# Antibody Fv edits against a STAS/SEC14 domain-containing protein

The target was a STAS/SEC14 domain-containing protein from Alphaproteobacteria.

Target sequence: MLTIIPESDAVIAFEIDGRIDKDDVERVIAVVDTKLTERPGALSILVIVREVGMFTPAAIARDLQYSLGRFRDLSRFRRVAVVTDKSWVRSLVGLQDLAMPLVDIKAFALADDDIARLWVKNGNPAATF

Starting heavy and light chains, each numbered sequentially: VH: EVQLVESGGGLVQPGGSLRLSCAASGFDIFEDDIHWVRQAPGKGLEWVASINTLFRYTSYADSVKGRFTISADTSKNTAYLQMNSLRAEDTAVYYCARFDVTAFDYWGQGTLVTVSS VL: DIQMTQSPSSLSASVGDRVTITCRASQSIDDYLAWYQQKPGKAPKLLIYSASTLQSGVPSRFSGSRSGTDFTLTISSLQPEDFATYYCQQVDNDPLTFGQGTKVEIK

Predicted starting complex, target first:
């Protein structure tokens, strides 16, 4: 299940806790597209991963690659915080990120959720470029 | 060919320090997680620490937290384990291993650390 | 922390025997479990990942299965080179944890 979290106008936040379906992915894409259309300037992403209900890392990597390919204007993103205790999620996301060299990406333990939220909000926008 | 080669083990007194190295070849440590796993003589495997340099993420077992520091030099394709305030219970063979999303698929040969008066 | 309880601690078997080793996770880890073989003085070797998928180059006499939080490594016909210690490991959640090991000895 994927839950969109209200955070701020410049931060797209969501939580993954269990299986993700096509409708979940489309909901995230719609939120991202709306923010890209309605706002100038940099956007940041906060994703909290508690549980993932997918069966294989290869299938998850393929679904993630597809989902990342659905976002337009990837150059508008500055920070991505990945909050998880799932060791394999961090390993998988690292392989996917080779195509996004301008994005400042960082992982956090679930216990550091508050630090991750501050990091995506309170960074110096000029310093992150 | 993927290879991991540990070095820096030896005999050290309690309270001492030692730095282990894990030289990687056949892959780029910037793109993969490197872990340290230890095995006390006649005992099982114990995870010690991990580093992901891309995500700037490190984590430690509770038994070593505050005493050990994992780091990496991506220009040398090498990971390190700085071990401070060593105790007799830290005596073990220390392996470095690559985490390939689902498992430790490549391991080094191990380096022995002996903490003894 | 996820505790991995492995049984038995040791077993004696003859060449040709079917050997079964069990590992239980203290909570759900889905299929994020690996099995390793370790011979004396050597590093562990990956046998099985994702609970049931054989690593490349591992003989087909090795198999893995899952039932809920119970995981099983099976050697269908034990060979002389299979006398070793076997470890399970969960790779779902930090900290990554191993079972205590199962020593398979010649009878």
């Amino acid at each position: 299940m994927l839950t969109i979290i209200p955070e701020s106008d410049a931060v797209i936040a969501f939580e993954i806790d269990g299986r993700i379906d096509k409708d979940d992915v489309e909901r995230v894409i719609a939120v991202v597209d709306t923010k890209l259309t309605e706002r100038p300037g940099a956007l940041s992403i906060l994703v909290i991963v508690r549980e993932v209900g997918m069966f294989t890392p290869a299938a998850i990597a393929r679904d993630l690659q597809y989902s990342l390919g659905r976002f337009r204007d990837l150059s508008r993103f500055r920070r991505v915080a990945v909050v998880t205790d799932k060791s394999w999620v961090r390993s998988l996301v690292g392989l996917q990120d080779l195509a996004m060299p301008l994005v400042d990406i960082k992982a956090f333990a679930l216990a550091d959720d508050d630090i991750a939220r501050l990091w995506v909000k309170n960074g110096n926008p000029a310093a992150t470029f | 060919e993927v290879q991991l080669v540990e070095s820096g083990g030896g005999l050290v007194q309690p309270g001492g320090s030692l730095r282990l190295s894990c030289a990687a070849s056949g892959f780029d440590i910037f793109e993969d997680d490197i872990h340290w796993v230890r095995q006390a003589p006649g005992k099982g495997l114990e995870w010690v620490a991990s580093i992901n340099t891309l995500f700037r993420y490190t984590s430690y077992a509770d038994s070593v937290k505050g005493r050990f520091t994992i780091s990496a030099d991506t220009s040398k394709n090498t990971a390190y384990l700085q071990m401070n305030s060593l105790r007799a219970e830290d005596t073990a063979v220390y392996y470095c291993a690559r985490f390939d999303v689902t498992a430790f698929d490549y391991w080094g040969q191990g380096t022995l650390v002996t903490v003894s008066s | 922390d996820i505790q991995m309880t492995q049984s038995p601690s040791s077993l004696s078997a003859s060449v040709g025997d079917r050997v079964t080793i069990t590992c239980r996770a203290s909570q759900s880890i889905d299929d994020y479990l690996a099995w390793y073989q370790q011979k004396p003085g050597k590093a562990p070797k990956l046998l099985i990942y994702s609970a049931s998928t054989l690593q490349s180059g591992v003989p087909s006499r090795f198999s893995g299965s899952r039932s809920g939080t119970d995981f099983t490594l099976t050697i269908s016909s034990l060979q002389p080179e299979d006398f070793a210690t076997y470890y399970c490991q969960q790779v779902d959640n930090d900290p990554l944890t191993f079972g205590q090991g199962t020593k398979v000895e010649i009878k």

All structures and effects described here were computed from predicted binding interfaces, not measured.

## Trial 1: light D94G

Light D94G was predicted to weaken binding relative to the starting design, the first template. In CDR-L3, the aspartate had formed a salt bridge with target R90, a hydrogen bond to S87 and a backbone hydrogen bond with D85. The variant could not be placed reliably, but glycine probably sacrificed the side-chain bonds and loosened the loop.

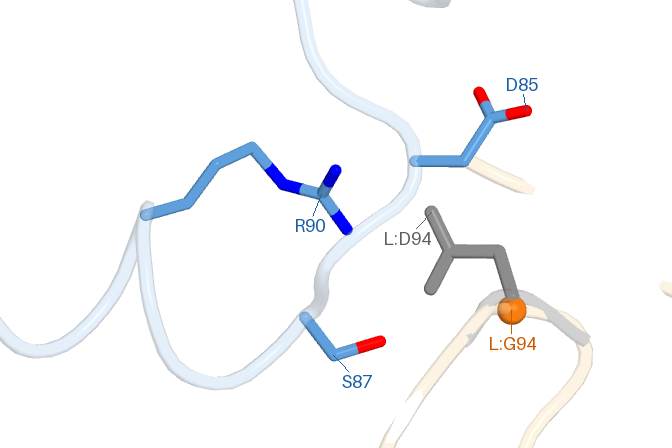
Light D94G overlaid on the template's pose, with the old side chain in gray, the new residue in orange and target D85, S87 and R90 in blue. Here and below, any dashes link polar atoms that lie close in one sampled model; only those that persist from model to model count as bonds in the text.

## Trial 2: heavy D33N

Heavy D33N was expected to reduce affinity. This CDR-H1 aspartate had only grazed target S87 and S91, and the asparagine variant gave no dependable binding geometry. Since the two residues are similar in size, the negative charge or hydrogen-bonding pattern may have mattered.

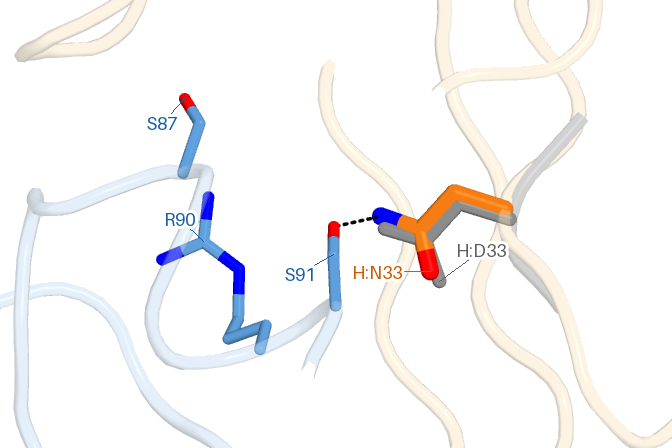
Heavy D33N beside target S87, R90 and S91.

## Trial 3: light D31F

In CDR-L1, light D31F was predicted to be harmless, leaving binding about the same. The aspartate had brushed target F55, whereas phenylalanine lay against F55, T56 and P57. Light D94 also gained packing with target D85, while light D92 lost its packing with target K86. The added contact brought no clear benefit, and the template stayed unchanged.

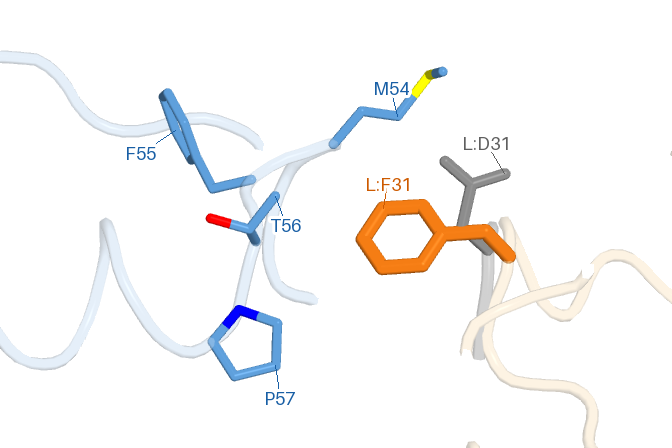
Light D31F with target M54, F55, T56 and P57.

## Trial 4: heavy Y57L

The heavy Y57L edit was predicted to be harmful. The CDR-H2 tyrosine had rested against target R90, A107 and F108. Leucine's contacts remained uncertain, but a shorter, branched side chain probably could not cover that surface as a flat ring did.

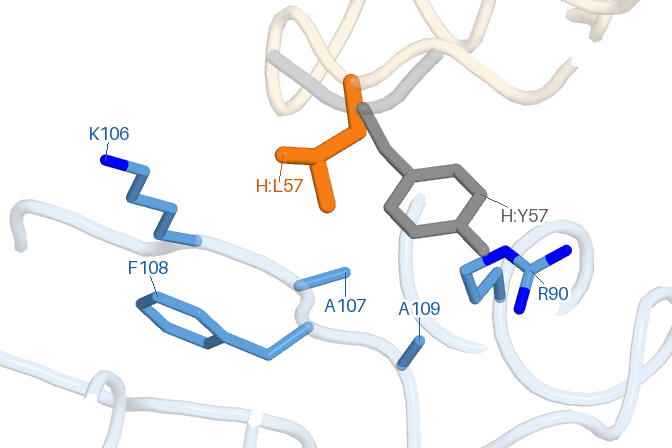
Heavy Y57L overlaid on the template's pose, near target R90, A107 and F108.

## Trial 5: heavy V101I

Weaker binding was predicted for heavy V101I. From CDR-H3, valine had touched target P57 and S91, with a backbone hydrogen bond to S91. No reliable pose emerged for the variant, so crowding by the extra carbon was only a possible explanation.

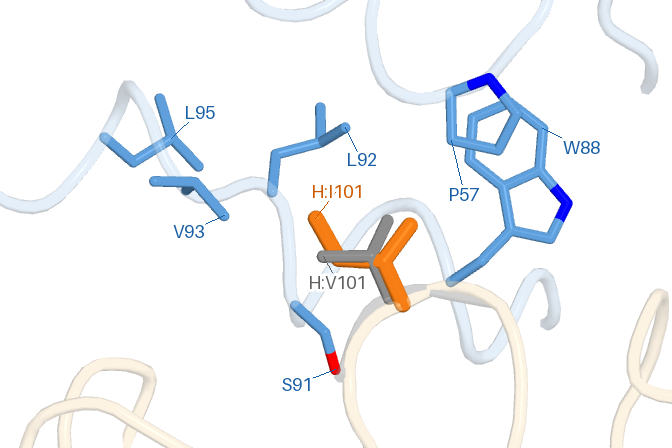
Heavy V101I among target P57, W88, S91, L92 and L95.

## Trial 6: heavy D100E

Heavy D100E was expected to enhance affinity and entered the template. The CDR-H3 aspartate had made no consistent target contact, while the longer glutamate just reached S91 and L95. Heavy D33 also settled against target S91, and light D92 and D94 changed packing as in trial 3. With so little direct contact, the benefit may have come from a better fit around the target helix carrying S91.

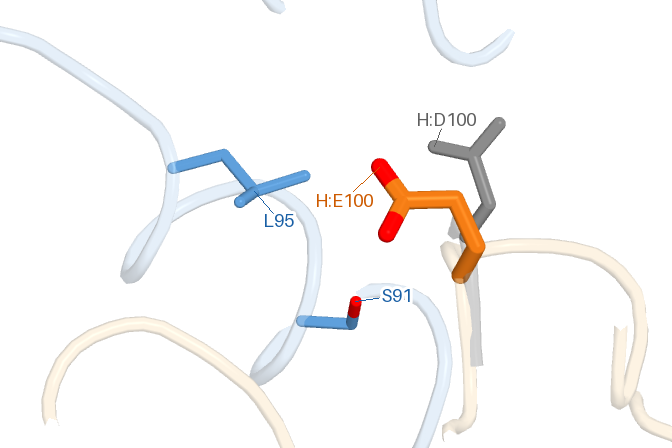
Heavy D100E near target S91 and L95.

## Trial 7: heavy E31Y

Against the new template, heavy E31Y was predicted to weaken binding. The CDR-H1 glutamate had skimmed target G94 and L95. Tyrosine leaned on target Q96 instead, but packing was lost between heavy D33 and target S91, and between heavy F55 and target G94. The bulky ring may have unsettled its neighbours.

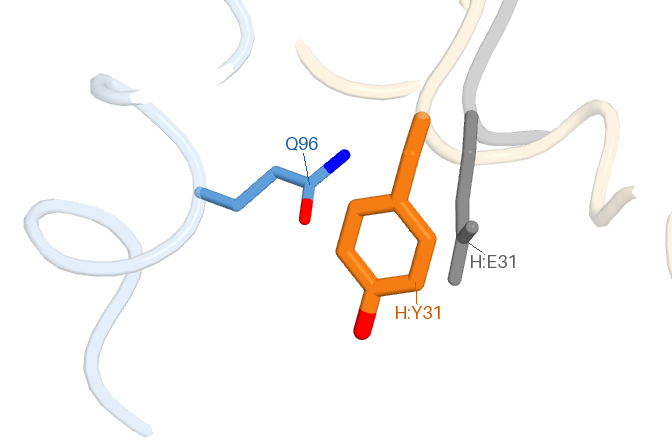
Heavy E31Y beside target Q96.

## Trial 8: light D94H

Light D94H was predicted to be very harmful. The aspartate had bonded to target D85, S87 and R90, and the variant could not be positioned with confidence. Histidine is larger and lacks a negative charge, so it probably fitted poorly and forfeited the R90 salt bridge.

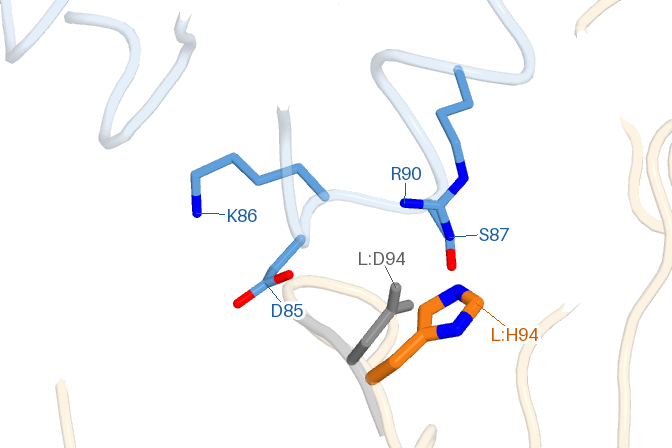
Light D94H overlaid on the template's pose, with target D85, K86, S87 and R90.

## Trial 9: light L96I

A large reduction in affinity was expected from light L96I. The CDR-L3 leucine had sat against target S87, while isoleucine's placement was unresolved. Branching closer to the backbone might have disturbed the loop, but the known contact did not explain so large an effect.

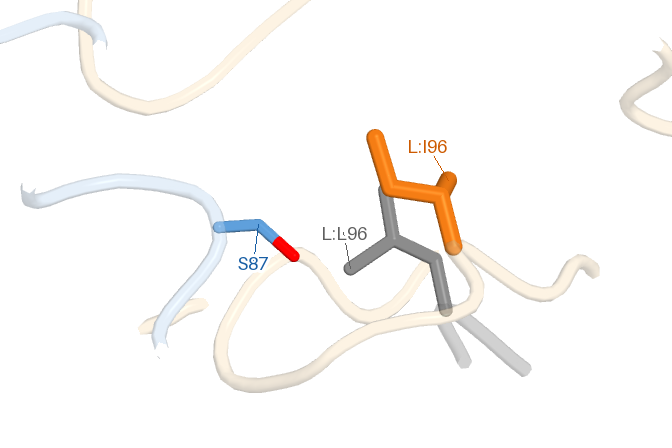
Light L96I next to target S87.

## Trial 10: heavy V101I

Heavy V101I, now on the template carrying heavy D100E, was again predicted to be harmful. Isoleucine kept valine's contacts with target P57 and S91, including the backbone hydrogen bond, but exchanged L92 for L95. Both trials suggested that valine's compact shape suited this site better than added hydrophobic bulk.

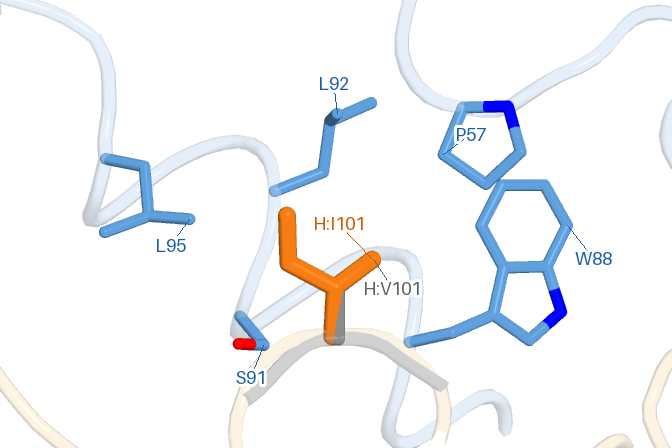
Heavy V101I with target P57, W88, S91, L92 and L95.

## Trial 11: light N93T

Light N93T was predicted to strengthen binding and was carried forward. Threonine retained the asparagine's hydrogen bond to target K86 but no longer pressed against D85. These contacts did not account for the gain, though a less flexible, beta-branched residue may have steadied CDR-L3 between the salt bridges of light D92 and D94.

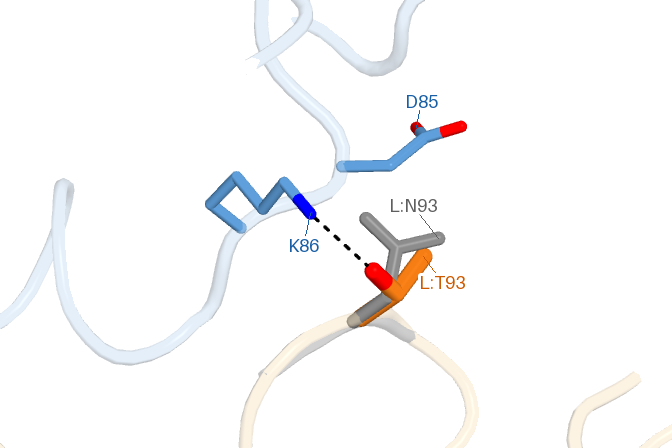
Light N93T beside target D85 and K86.

## Trial 12: heavy E31Y

On the updated template, heavy E31Y was expected to reduce affinity sharply. The glutamate's faint contacts with target G94 and L95 disappeared, and tyrosine found no lasting partner. Heavy F55 again lost target G94. Heavy T102 gained contact with target P57, and the charge of light D94 no longer sat close to that of target D85, but these shifts did not compensate. As before, the harm appeared indirect.

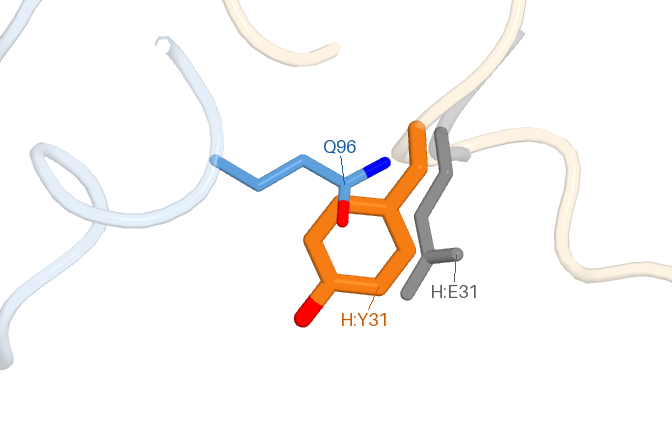
Heavy E31Y shown with target Q96.

## Trial 13: heavy R56Y

In CDR-H2, heavy R56Y was predicted to weaken binding. Arginine had formed a salt bridge with target D104 while lying near the positive K106. Tyrosine replaced these interactions with packing against target K106 and F129. The salt bridge was apparently worth more than the new packing and the relief from repulsion.

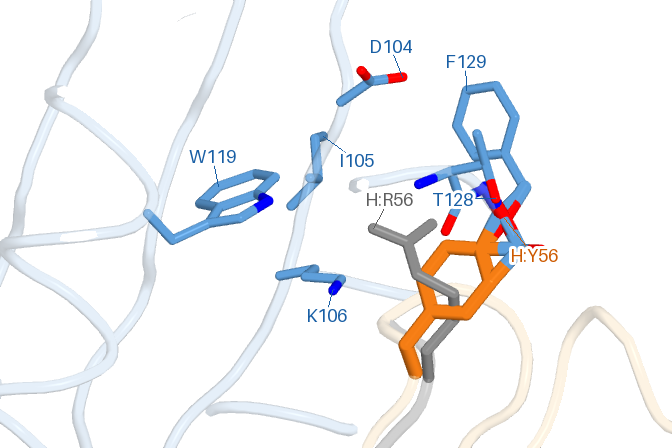
Heavy R56Y near target D104, I105, K106 and F129.

## Trial 14: heavy F55R

Much weaker binding was predicted with heavy F55R. The CDR-H2 phenylalanine had nestled between a target helix (R90, V93, G94) and strand (I105, K106, A107), sharing a backbone hydrogen bond with A107. The variant yielded no trustworthy pose. Arginine would probably have put a positive charge into a largely nonpolar site already flanked by basic residues.

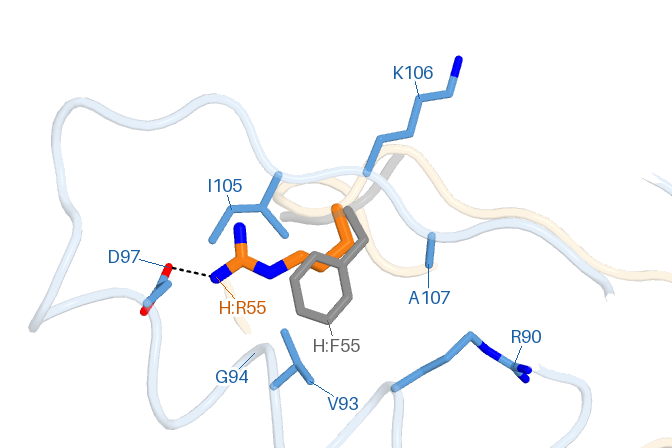
Heavy F55R among target R90, V93, D97, I105, K106 and A107.

## Trial 15: light D94G

Repeated on the current template, light D94G was predicted to be strongly harmful. The aspartate had still engaged target D85, S87 and R90, and the glycine variant's pose was again uncertain. The losses with both glycine and histidine suggested that the carboxylate's bonds outweighed its repulsion from target D85.

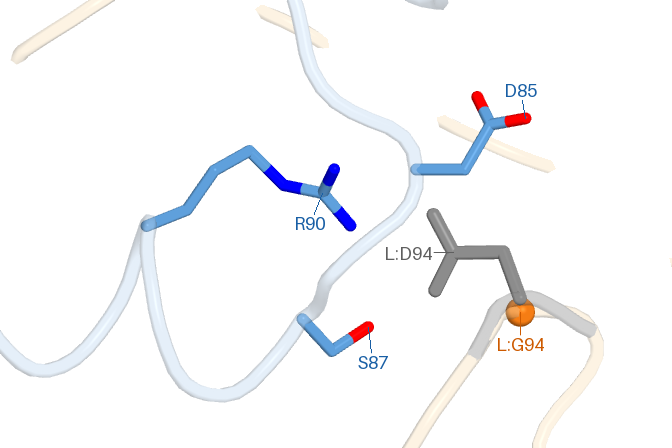
Light D94G overlaid on the template's pose, near target D85, S87 and R90.

## Trial 16: heavy F55L

Heavy F55L was expected to enhance affinity greatly and joined the template. Leucine gave up target G94 and K106 but kept R90, V93, I105 and A107, including the backbone bond to A107. Heavy R56 gained a hydrogen bond to the target I105 backbone, although heavy E31 came near the similarly charged target D97. The smaller hydrophobic side chain may have let CDR-H2 fit more closely along the strand.

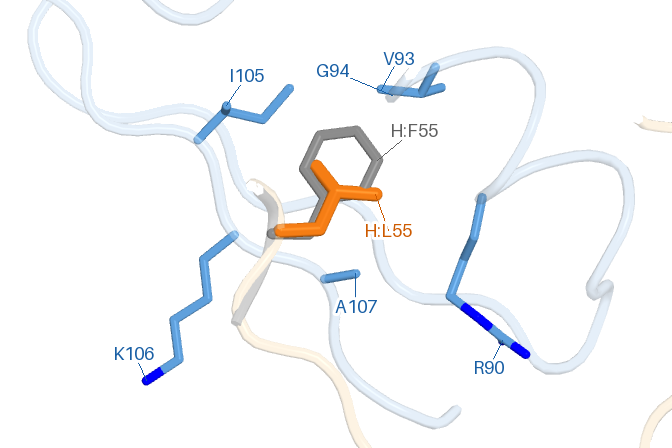
Heavy F55L among target R90, V93, G94, I105, K106 and A107.

## The resulting design

The best design carried heavy D100E + light N93T + heavy F55L and was predicted to bind far more strongly than the start, with a confidently modelled interface.

Final sequences: VH: EVQLVESGGGLVQPGGSLRLSCAASGFDIFEDDIHWVRQAPGKGLEWVASINTLLRYTSYADSVKGRFTISADTSKNTAYLQMNSLRAEDTAVYYCARFEVTAFDYWGQGTLVTVSS VL: DIQMTQSPSSLSASVGDRVTITCRASQSIDDYLAWYQQKPGKAPKLLIYSASTLQSGVPSRFSGSRSGTDFTLTISSLQPEDFATYYCQQVDTDPLTFGQGTKVEIK

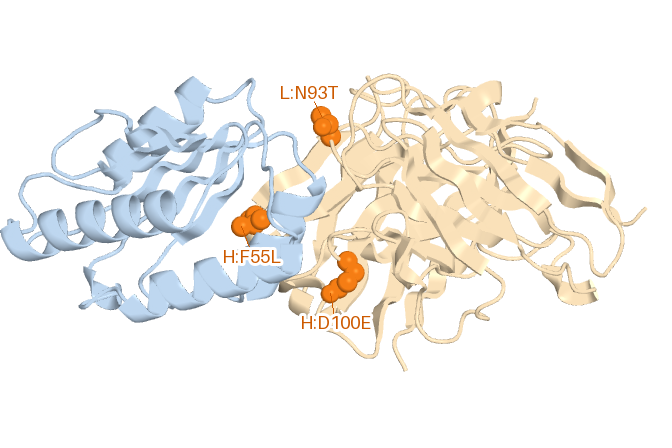
The whole final complex, with the target in pale blue, the binder in pale orange and the side chains that differ from the start as orange spheres.

## What this target wanted from a binder

On the heavy chain, the predictions favored a compact hydrophobic residue at 55, between the target's helix and strand, with leucine well ahead of phenylalanine. Beside it, they favored arginine at 56 to pair with target D104 and tyrosine at 57 to cover target R90, A107 and F108. Around target S91, the preferred heavy residues were aspartate at 33, glutamate at 100 and valine at 101.

On the light chain, the predictions favored aspartate at 94 for target S87 and R90, threonine at 93 for target K86, and leucine at 96 against target S87. Light 31 tolerated an aromatic ring without benefit. Heavy F99, light Y32 and light D92 also lined the interface but were never edited.

The predictions disfavored arginine at heavy 55, tyrosine at heavy 31, isoleucine at heavy 101 or light 96, and removal of the salt bridges at heavy 56 or light 94. Overall, they favored modest changes in length and shape that preserved each position's chemistry over new aromatic contacts.